# Fitting an antibody Fv to a dinoflagellate sulfhydryl oxidase

The site on this sulfhydryl oxidase from Dinophyceae poses a problem of mixed chemistry. Its helices and loops set arginines beside glutamates, with hydrophobic side chains and exposed backbone in between, so an antibody must meet both kinds of charge while covering nonpolar surface.

The target, possibly one domain of the enzyme: MSASLQTSNETTDICGAQWLLLWTTAAYSPEVPNRDEKEALETFFHKFQDLCRDGPYAHGYSRAVKEHGPPPVTSRRELMLWLCTAENRCLKAAGLATNRCRYFDLMSRWRYADGYL

The starting Fv: VH: DVQLQESGPSLVKPSQTLSLTCSVTGDSIRNKYWSWIRKFPGNRLEYMGFVLTKEFTIYNPSLKSRISITRDTSKNQYYLDLNSVTTEDTATYYCANGELYYWGQGTLVTVSA VL: DIVLTQSPATLSVTPGNSVSLSCRASQSVKEYLHWYQQKSHESPRLLIKYASQSESGIPSRFSGSGSGTDFTLSINSVETEDFGMYFCQQNLDDIFTFGGGTKLEIK

This is the structural model for those sequences.
Amino acid sequence: MSASLQTSNETTDICGAQWLLLWTTAAYSPEVPNRDEKEALETFFHKFQDLCRDGPYAHGYSRAVKEHGPPPVTSRRELMLWLCTAENRCLKAAGLATNRCRYFDLMSRWRYADGYL
Amino acid sequence: DVQLQESGPSLVKPSQTLSLTCSVTGDSIRNKYWSWIRKFPGNRLEYMGFVLTKEFTIYNPSLKSRISITRDTSKNQYYLDLNSVTTEDTATYYCANGELYYWGQGTLVTVSA
Amino acid sequence: DIVLTQSPATLSVTPGNSVSLSCRASQSVKEYLHWYQQKSHESPRLLIKYASQSESGIPSRFSGSGSGTDFTLSINSVETEDFGMYFCQQNLDDIFTFGGGTKLEIK
């Protein structure tokens, strides 16, 4: 499996592609970023333009940033937990089942995504 | 740097609710998670849980039905409420940042009739 | 739940000698194991994070090693200011747990 499968088939949608990028960037960030890594992560997550316009995730990342401020980048745990709560707000607003936000479950899913642990 | 300070009563009667406040200075509590820990007589430490957002908390299962951790971002404070206390809840209570790098000074709470 | 067992419970040492404190986890915590010092009437102080990474400002005589289930805090040439309690803590899971502690005292 490769990340490129997200760009060319029926399951490719803008919202899915954007959330996959957010999740994998967070999951493969350092556990505790150094100064330069924090600056890079801040730039990415604080400047990320949410182009998702339809479905349950429509504007979900931008809305979460507006409501709660940008995600913390001081640790991977904080960043991933923040992303989980942001996604859950979208799911809850759509009447869909929310995810359990536990760091190790998120790490198993997104850092080891091919395994679907 | 980040400083945390616990405040609240030092004596609580059994069956009542223990309520503590953590005041945070030097950083905003928004977008970060914030913890409560307690130390029993005999030096046993217990992680009680954390709050990240108004709607997201994680609690130690041993306390699940009795514990509530809330926050007020406008005051830069977060709170511990522990219901139906007994003498076994006598401990020094600490607030700390989520990763436990910065701790408050601790406050001893005695549960006694 | 992840149980951390520290040994010995009490360790008596003459200043200038070196000691090792043990922490064992009931299941692998990988490198998610941290060491704290707590002196009387003080809050816990982080010494070592992620098994072996010294926190800023911690004297070099403190070092940590191990991974998985077996971890060691080493204090080379103990000083009088080092006496107190030492705790290990895991944060692999979001419900953190602590060891029972090792009391380091003067012999």

Numbering runs sequentially along each chain rather than by an antibody scheme. All structures and binding effects here come from computation, and none is measured. Each step is compared with the parent, the best design so far.

## Step 1: Serine for light-chain Asn91, glutamine for Asp93

Serine in place of light-chain Asn91, with glutamine in place of Asp93, is predicted to boost binding. Position 91 keeps its backbone hydrogen bond to the target's Arg77 but stops packing against it, and position 93 gives up its salt bridge to Arg102. Meanwhile heavy-chain Lys32 gains contact with the target's Pro72, and heavy-chain Tyr33 with Leu81. Better heavy-chain seating may outweigh the losses, though neither substitution can be credited alone. Both carry forward.

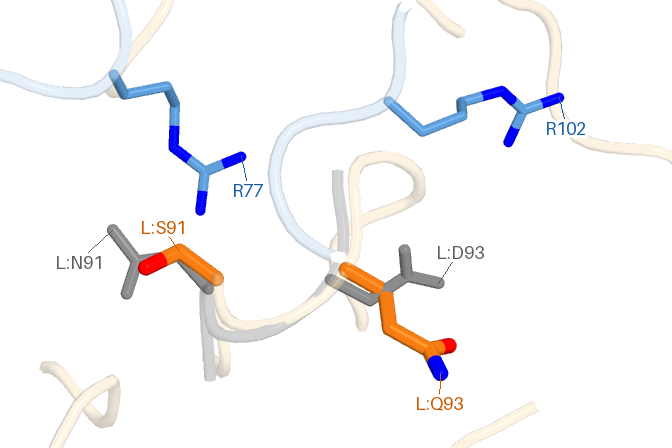
Light-chain Ser91 and Gln93 with target Arg77 and Arg102, showing old side chains in gray, new ones in orange and the target in blue. In every panel, a dashed line is a polar contact in that particular model; the discussion ignores those that don't recur across predictions.

## Step 2: Lysine for heavy-chain Tyr33

Lysine in place of heavy-chain Tyr33 is predicted to diminish binding sharply. The tyrosine lies against the target's Arg77, Glu78 and Leu81, whereas the variant cannot be placed reliably. A flexible cation is probably a poor replacement for a broad ring beside an arginine.

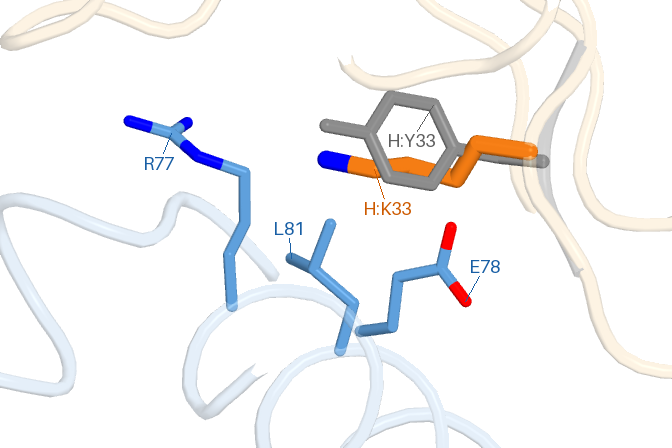
Heavy-chain Lys33 overlaid on the parent's pose, with target Arg77, Glu78 and Leu81.

## Step 3: Asparagine for heavy-chain Phe56

With asparagine in place of heavy-chain Phe56, the predicted effect is positive. The ring packed against the target's Leu81, Thr85 and Cys101. Asparagine keeps the Cys101 contact and hydrogen-bonds to Arg102 and the backbone of Asn99 and Cys101, suggesting that this loop suits a small polar partner. Heavy-chain Glu55 also gains a salt bridge to the target's Lys92, while light-chain Asp94 loses its own to Arg77. This becomes the parent.

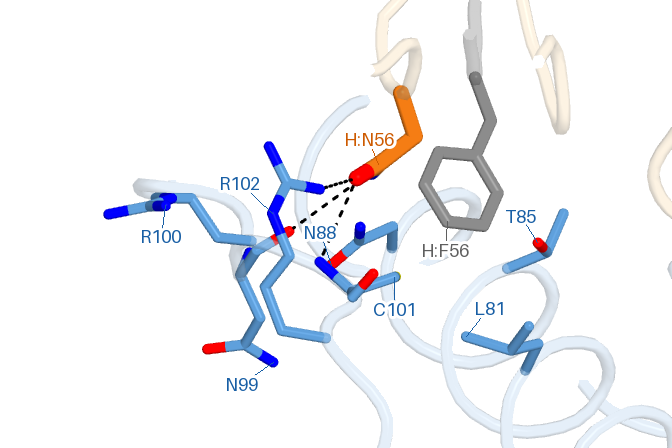
Heavy-chain Asn56 with target Leu81, Thr85, Asn88 and the stretch from Asn99 to Arg102.

## Step 4: Valine for heavy-chain Glu99

Valine in place of heavy-chain Glu99 is predicted to be strongly deleterious. The glutamate hydrogen-bonds to the target's Ser75 and forms a salt bridge with Arg77. Valine can do neither, and no dependable pose emerges. Those interactions seem well worth the cost of sitting near the target's like-charged Glu78.

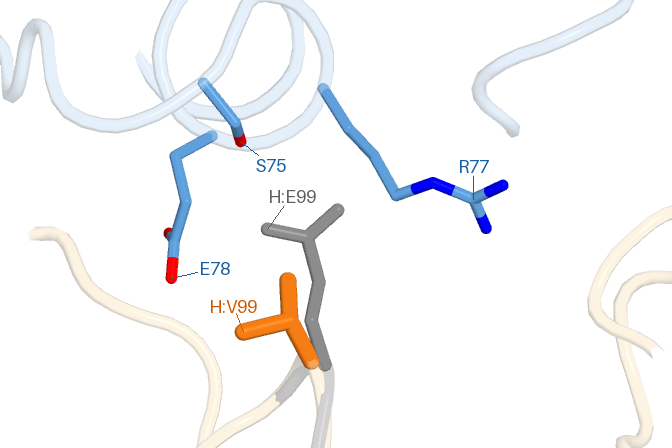
Heavy-chain Val99 overlaid on the parent's pose, with target Ser75, Arg77 and Glu78.

## Step 5: Threonine for light-chain Leu92

Threonine in place of light-chain Leu92 is predicted to be neutral. Leucine packs against the target's Phe104, which the shorter threonine only grazes, while light-chain Phe96 picks up contact with Arg77. Either the leucine contributes little or the new packing compensates. The parent stays.

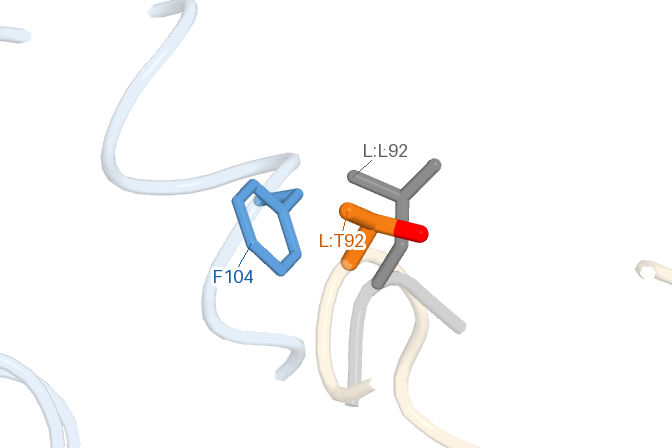
Light-chain Thr92 with target Phe104.

## Step 6: Arginine for heavy-chain Tyr33

The predicted effect of arginine in place of heavy-chain Tyr33 is strongly negative. Arginine still reaches the target's Leu81 and forms a salt bridge with Glu78, but it brings positive charge close to Arg77, where the ring used to pack. Heavy-chain Asn31 also loses its hold on the target from His68 to Pro70. As with lysine, a cation seems ill suited here.

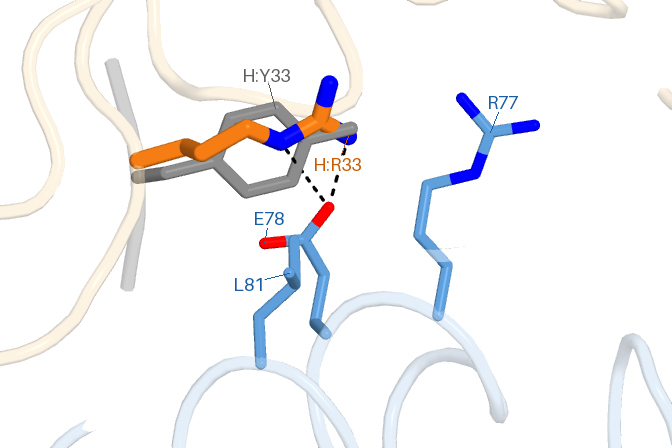
Heavy-chain Arg33 with target Arg77, Glu78 and Leu81.

## Step 7: Glutamine for heavy-chain Leu52, threonine for light-chain Tyr50

Glutamine in place of heavy-chain Leu52, with threonine in place of light-chain Tyr50, is predicted to diminish binding. Glutamine hydrogen-bonds to the target's Thr85 and the Leu81 backbone but loses leucine's contact with Cys101, and heavy-chain Asn56 lets go of that loop's backbone. Threonine scarcely reaches the target's Glu31 and Val32, which the tyrosine covered. Either change could be responsible.

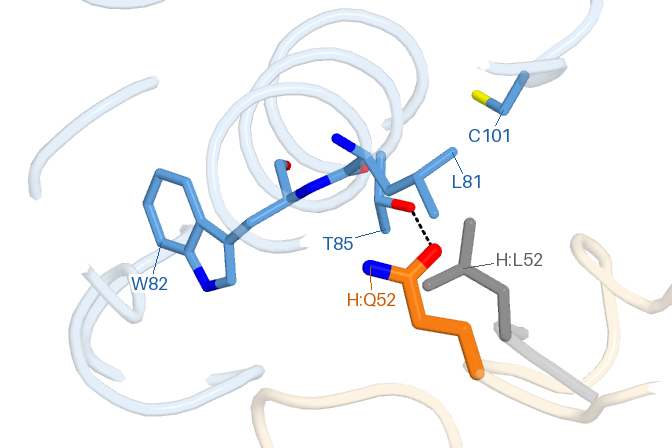
Heavy-chain Gln52 with target Leu81, Trp82, Thr85 and Cys101.

## Step 8: Phenylalanine for heavy-chain Leu52 and light-chain Tyr32

Phenylalanine in place of both heavy-chain Leu52 and light-chain Tyr32 is predicted to be highly deleterious. At 52, the larger ring contacts the target's Trp82 instead of Leu81 and Cys101. At 32, removing the hydroxyl removes the hydrogen bond to Glu31, and packing shifts from Phe104 to Tyr103. Both are plausible costs, and they cannot be separated here.

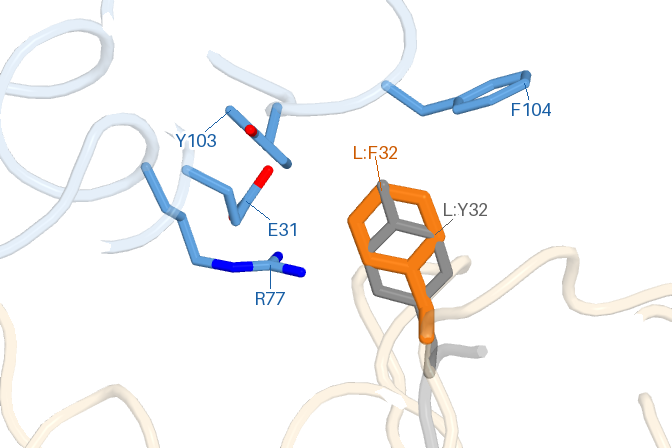
Light-chain Phe32 with target Glu31, Arg77, Tyr103 and Phe104.

## Step 9: Isoleucine for heavy-chain Thr57

Isoleucine in place of heavy-chain Thr57 is predicted to diminish binding greatly. Threonine only brushes the target's Arg102 and isoleucine makes no lasting contact, so direct interactions do not explain it. The effect may run through the neighbours: heavy-chain Asn56 loses its hydrogen bonds to the target's Asn99 and Arg102, and Leu52 slips off Cys101.

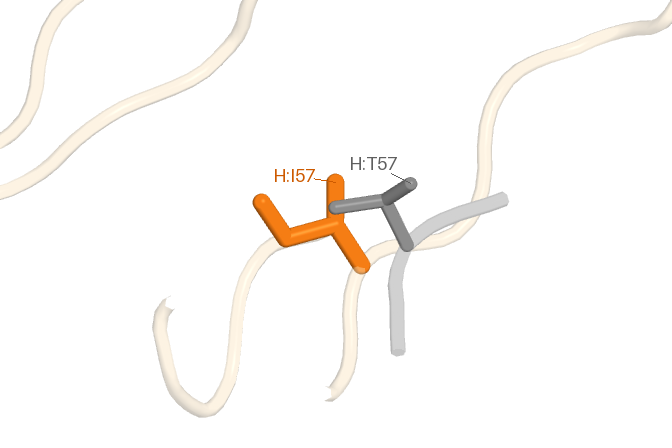
Heavy-chain Ile57, with no target residue near enough to be drawn.

## Step 10: Lysine for light-chain Tyr32

For lysine in place of light-chain Tyr32, the predicted effect is large and negative. Tyrosine hydrogen-bonds to the target's Glu31 and packs against both it and Phe104. Lysine makes a salt bridge to Glu31 but loses the packing and approaches the positively charged Arg76. The ion pair apparently cannot repay those costs.

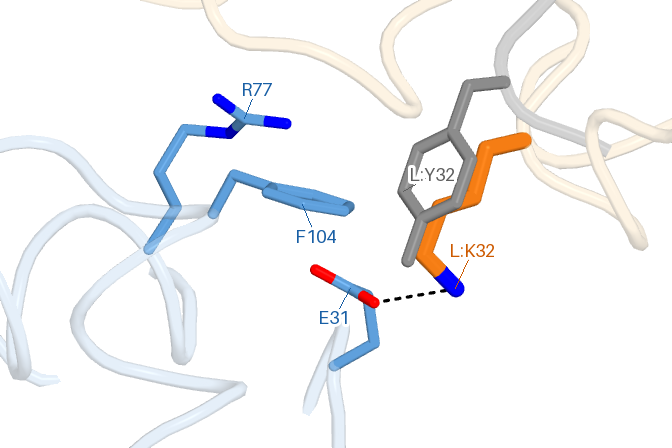
Light-chain Lys32 with target Glu31, Arg77 and Phe104.

## Step 11: Glutamate for light-chain Tyr32

Glutamate in place of light-chain Tyr32 is predicted to be severely deleterious. It pairs with the target's Arg77 but sits near Glu31, and the ring's packing and hydrogen bond are gone. Heavy-chain Asn56 loses its hydrogen bonds too. Either charge finds both a partner and a repulsive neighbour here, which may be why neutral tyrosine fares better.

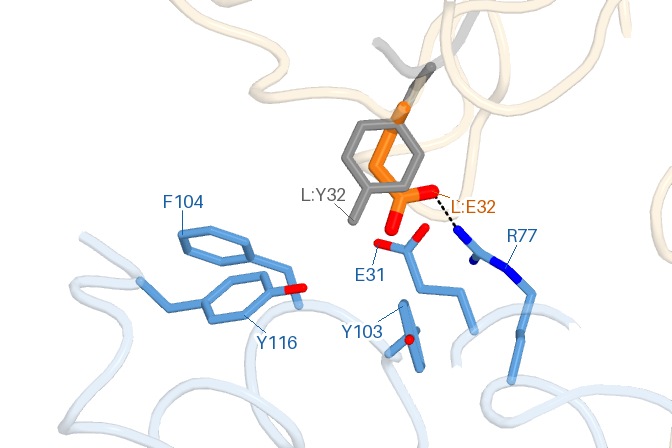
Light-chain Glu32 with target Glu31, Arg77, Tyr103, Phe104 and Tyr116.

## Step 12: Glycine for heavy-chain Leu52

Glycine in place of heavy-chain Leu52 is predicted to diminish binding steeply. It removes the side chain that spans the target's Leu81 and Cys101, and the modelled complex becomes uncertain. Lost hydrophobic contact and a looser loop could both contribute.

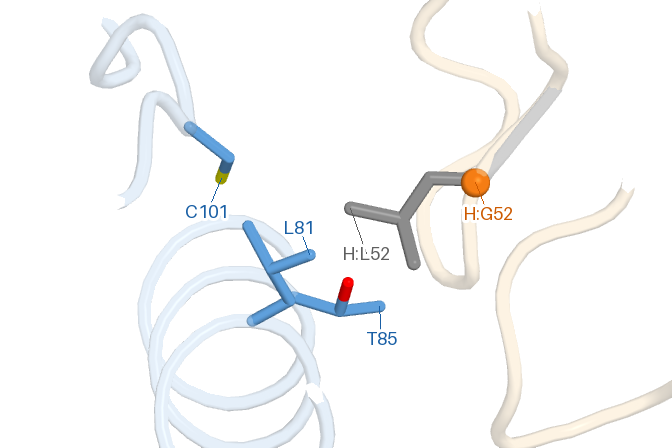
Heavy-chain Gly52 overlaid on the parent's pose, with target Leu81, Thr85 and Cys101.

## Step 13: Methionine for heavy-chain Tyr33

Methionine in place of heavy-chain Tyr33 has a negative predicted effect. It preserves packing against the target's Arg77 and Glu78 and the backbone hydrogen bond to Glu78, but misses Leu81, and heavy-chain Asn31 and Lys32 shed contacts. The penalty is milder than with lysine or arginine, suggesting that neutrality helps but the ring adds something more.

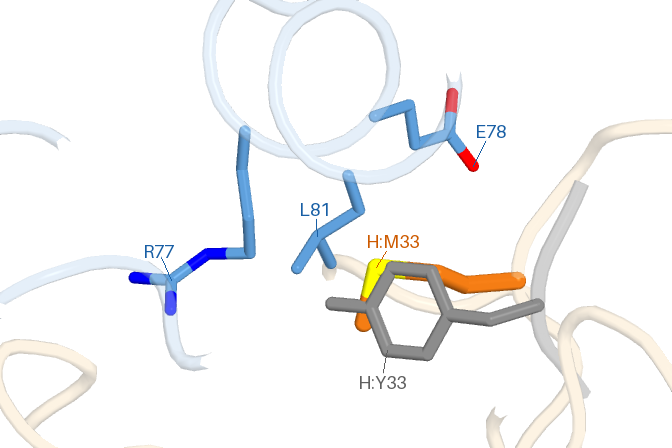
Heavy-chain Met33 with target Arg77, Glu78 and Leu81.

## Step 14: Asparagine for heavy-chain Arg30, aspartate for light-chain Tyr50

Asparagine in place of heavy-chain Arg30, with aspartate in place of light-chain Tyr50, is predicted to be strongly deleterious. In the parent, the arginine rests on the target's His68 and the tyrosine on Glu31 and Val32. The variant has no trustworthy pose. Shorter reach at 30 or an acid facing Glu31 could be the cause.

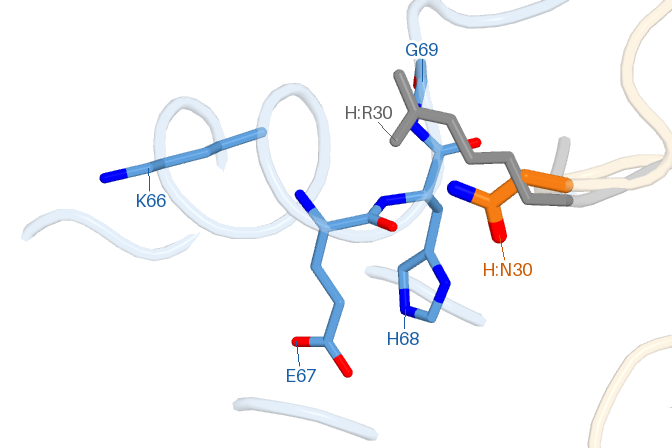
Heavy-chain Asn30 overlaid on the parent's pose, with target Lys66, Glu67, His68 and Gly69.

## Step 15: Asparagine for heavy-chain Lys32, aspartate for Tyr33

With asparagine in place of heavy-chain Lys32 and aspartate in place of Tyr33, the predicted effect is sharply negative. The lysine packed against the target's Pro72 and Glu78, next to the tyrosine's patch, and no clear binding mode remains. Both replacements are shorter, and aspartate may repel Glu78, but their shares are unknown.

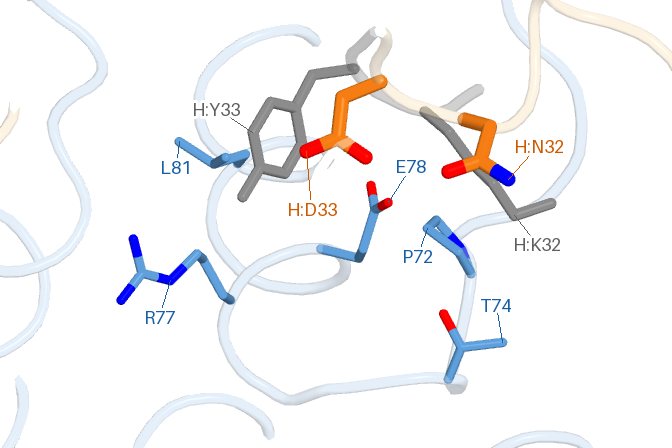
Heavy-chain Asn32 and Asp33 overlaid on the parent's pose, with target Pro72, Thr74, Arg77, Glu78 and Leu81.

## Step 16: Leucine for heavy-chain Ile58

Leucine in place of heavy-chain Ile58 is predicted to be beneficial. Both isomers pack against the target's Arg102, and heavy-chain Arg30 gains a hydrogen bond to the Lys66 backbone. Moving the branch point may ease the fit, though the local contacts offer no clear explanation. This is the new parent.

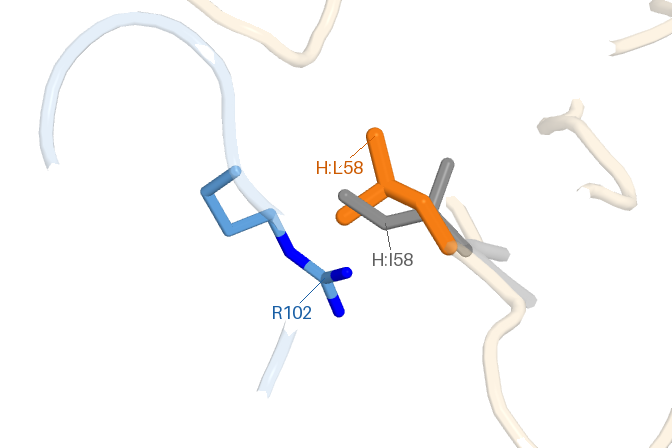
Heavy-chain Leu58 with target Arg102.

## Step 17: Methionine for heavy-chain Tyr33, leucine for Phe50

Methionine in place of heavy-chain Tyr33, with leucine in place of Phe50, is predicted to diminish binding greatly. Methionine this time keeps the tyrosine's contacts, including the target's Leu81. Phe50 only skims Cys101 and Arg102, and leucine holds neither, while heavy-chain Leu52 loses Cys101 and Asn56 loses Asn99. Phe50 may brace these neighbours, but methionine was already costly in an earlier parent, so the cause is not isolated.

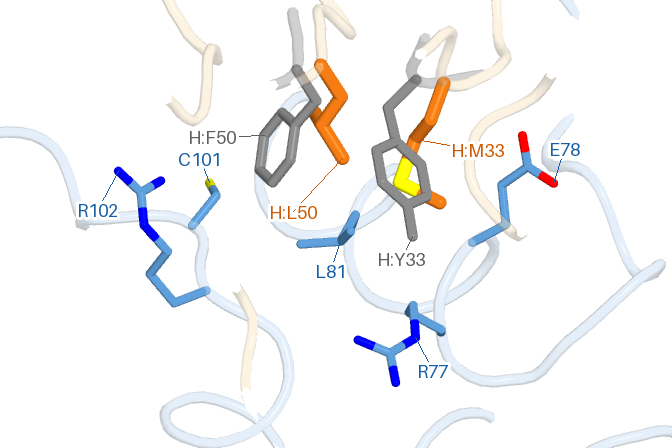
Heavy-chain Met33 and Leu50 with target Arg77, Glu78, Leu81, Cys101 and Arg102.

## What this target wants from a binder

The best design comes from step 16 and carries light-chain Ser91 and Gln93 with heavy-chain Asn56 and Leu58. It is predicted to bind far better than the starting Fv, with a confidently modelled interface.

Its sequence: VH: DVQLQESGPSLVKPSQTLSLTCSVTGDSIRNKYWSWIRKFPGNRLEYMGFVLTKENTLYNPSLKSRISITRDTSKNQYYLDLNSVTTEDTATYYCANGELYYWGQGTLVTVSA VL: DIVLTQSPATLSVTPGNSVSLSCRASQSVKEYLHWYQQKSHESPRLLIKYASQSESGIPSRFSGSGSGTDFTLSINSVETEDFGMYFCQQSLQDIFTFGGGTKLEIK

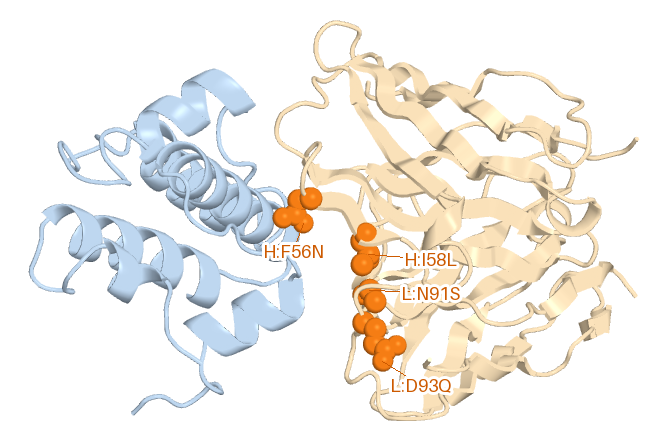
The final complex, with the target pale blue, the Fv pale orange and side chains that differ from the start as orange spheres.

The predictions favor an acid at heavy-chain 99 to engage the target's Arg77 and Ser75, and tyrosines where the target's charges mingle: heavy-chain 33 against Arg77, Glu78 and Leu81, and light-chain 32 against Glu31 and Phe104. They favor a medium-sized aliphatic residue at heavy-chain 52 across Leu81 and Cys101, a small amide at 56 for the loop from Asn99 to Arg102, and leucine at 58, with Thr57 kept between them.

Heavy-chain Arg30, Lys32 and Phe50 and light-chain Tyr50 seem worth keeping, although they were changed only in pairs. Light-chain 92 tolerates threonine, and the salt bridge from light-chain 93 appears dispensable.

The predictions argue against trading the tyrosines for charged side chains, even when a salt bridge results, and against stripping the side chain from heavy-chain 52 or the charge from 99. They also warn against treating a residue as free to change because it hardly meets the target, since it may be positioning a neighbour that does.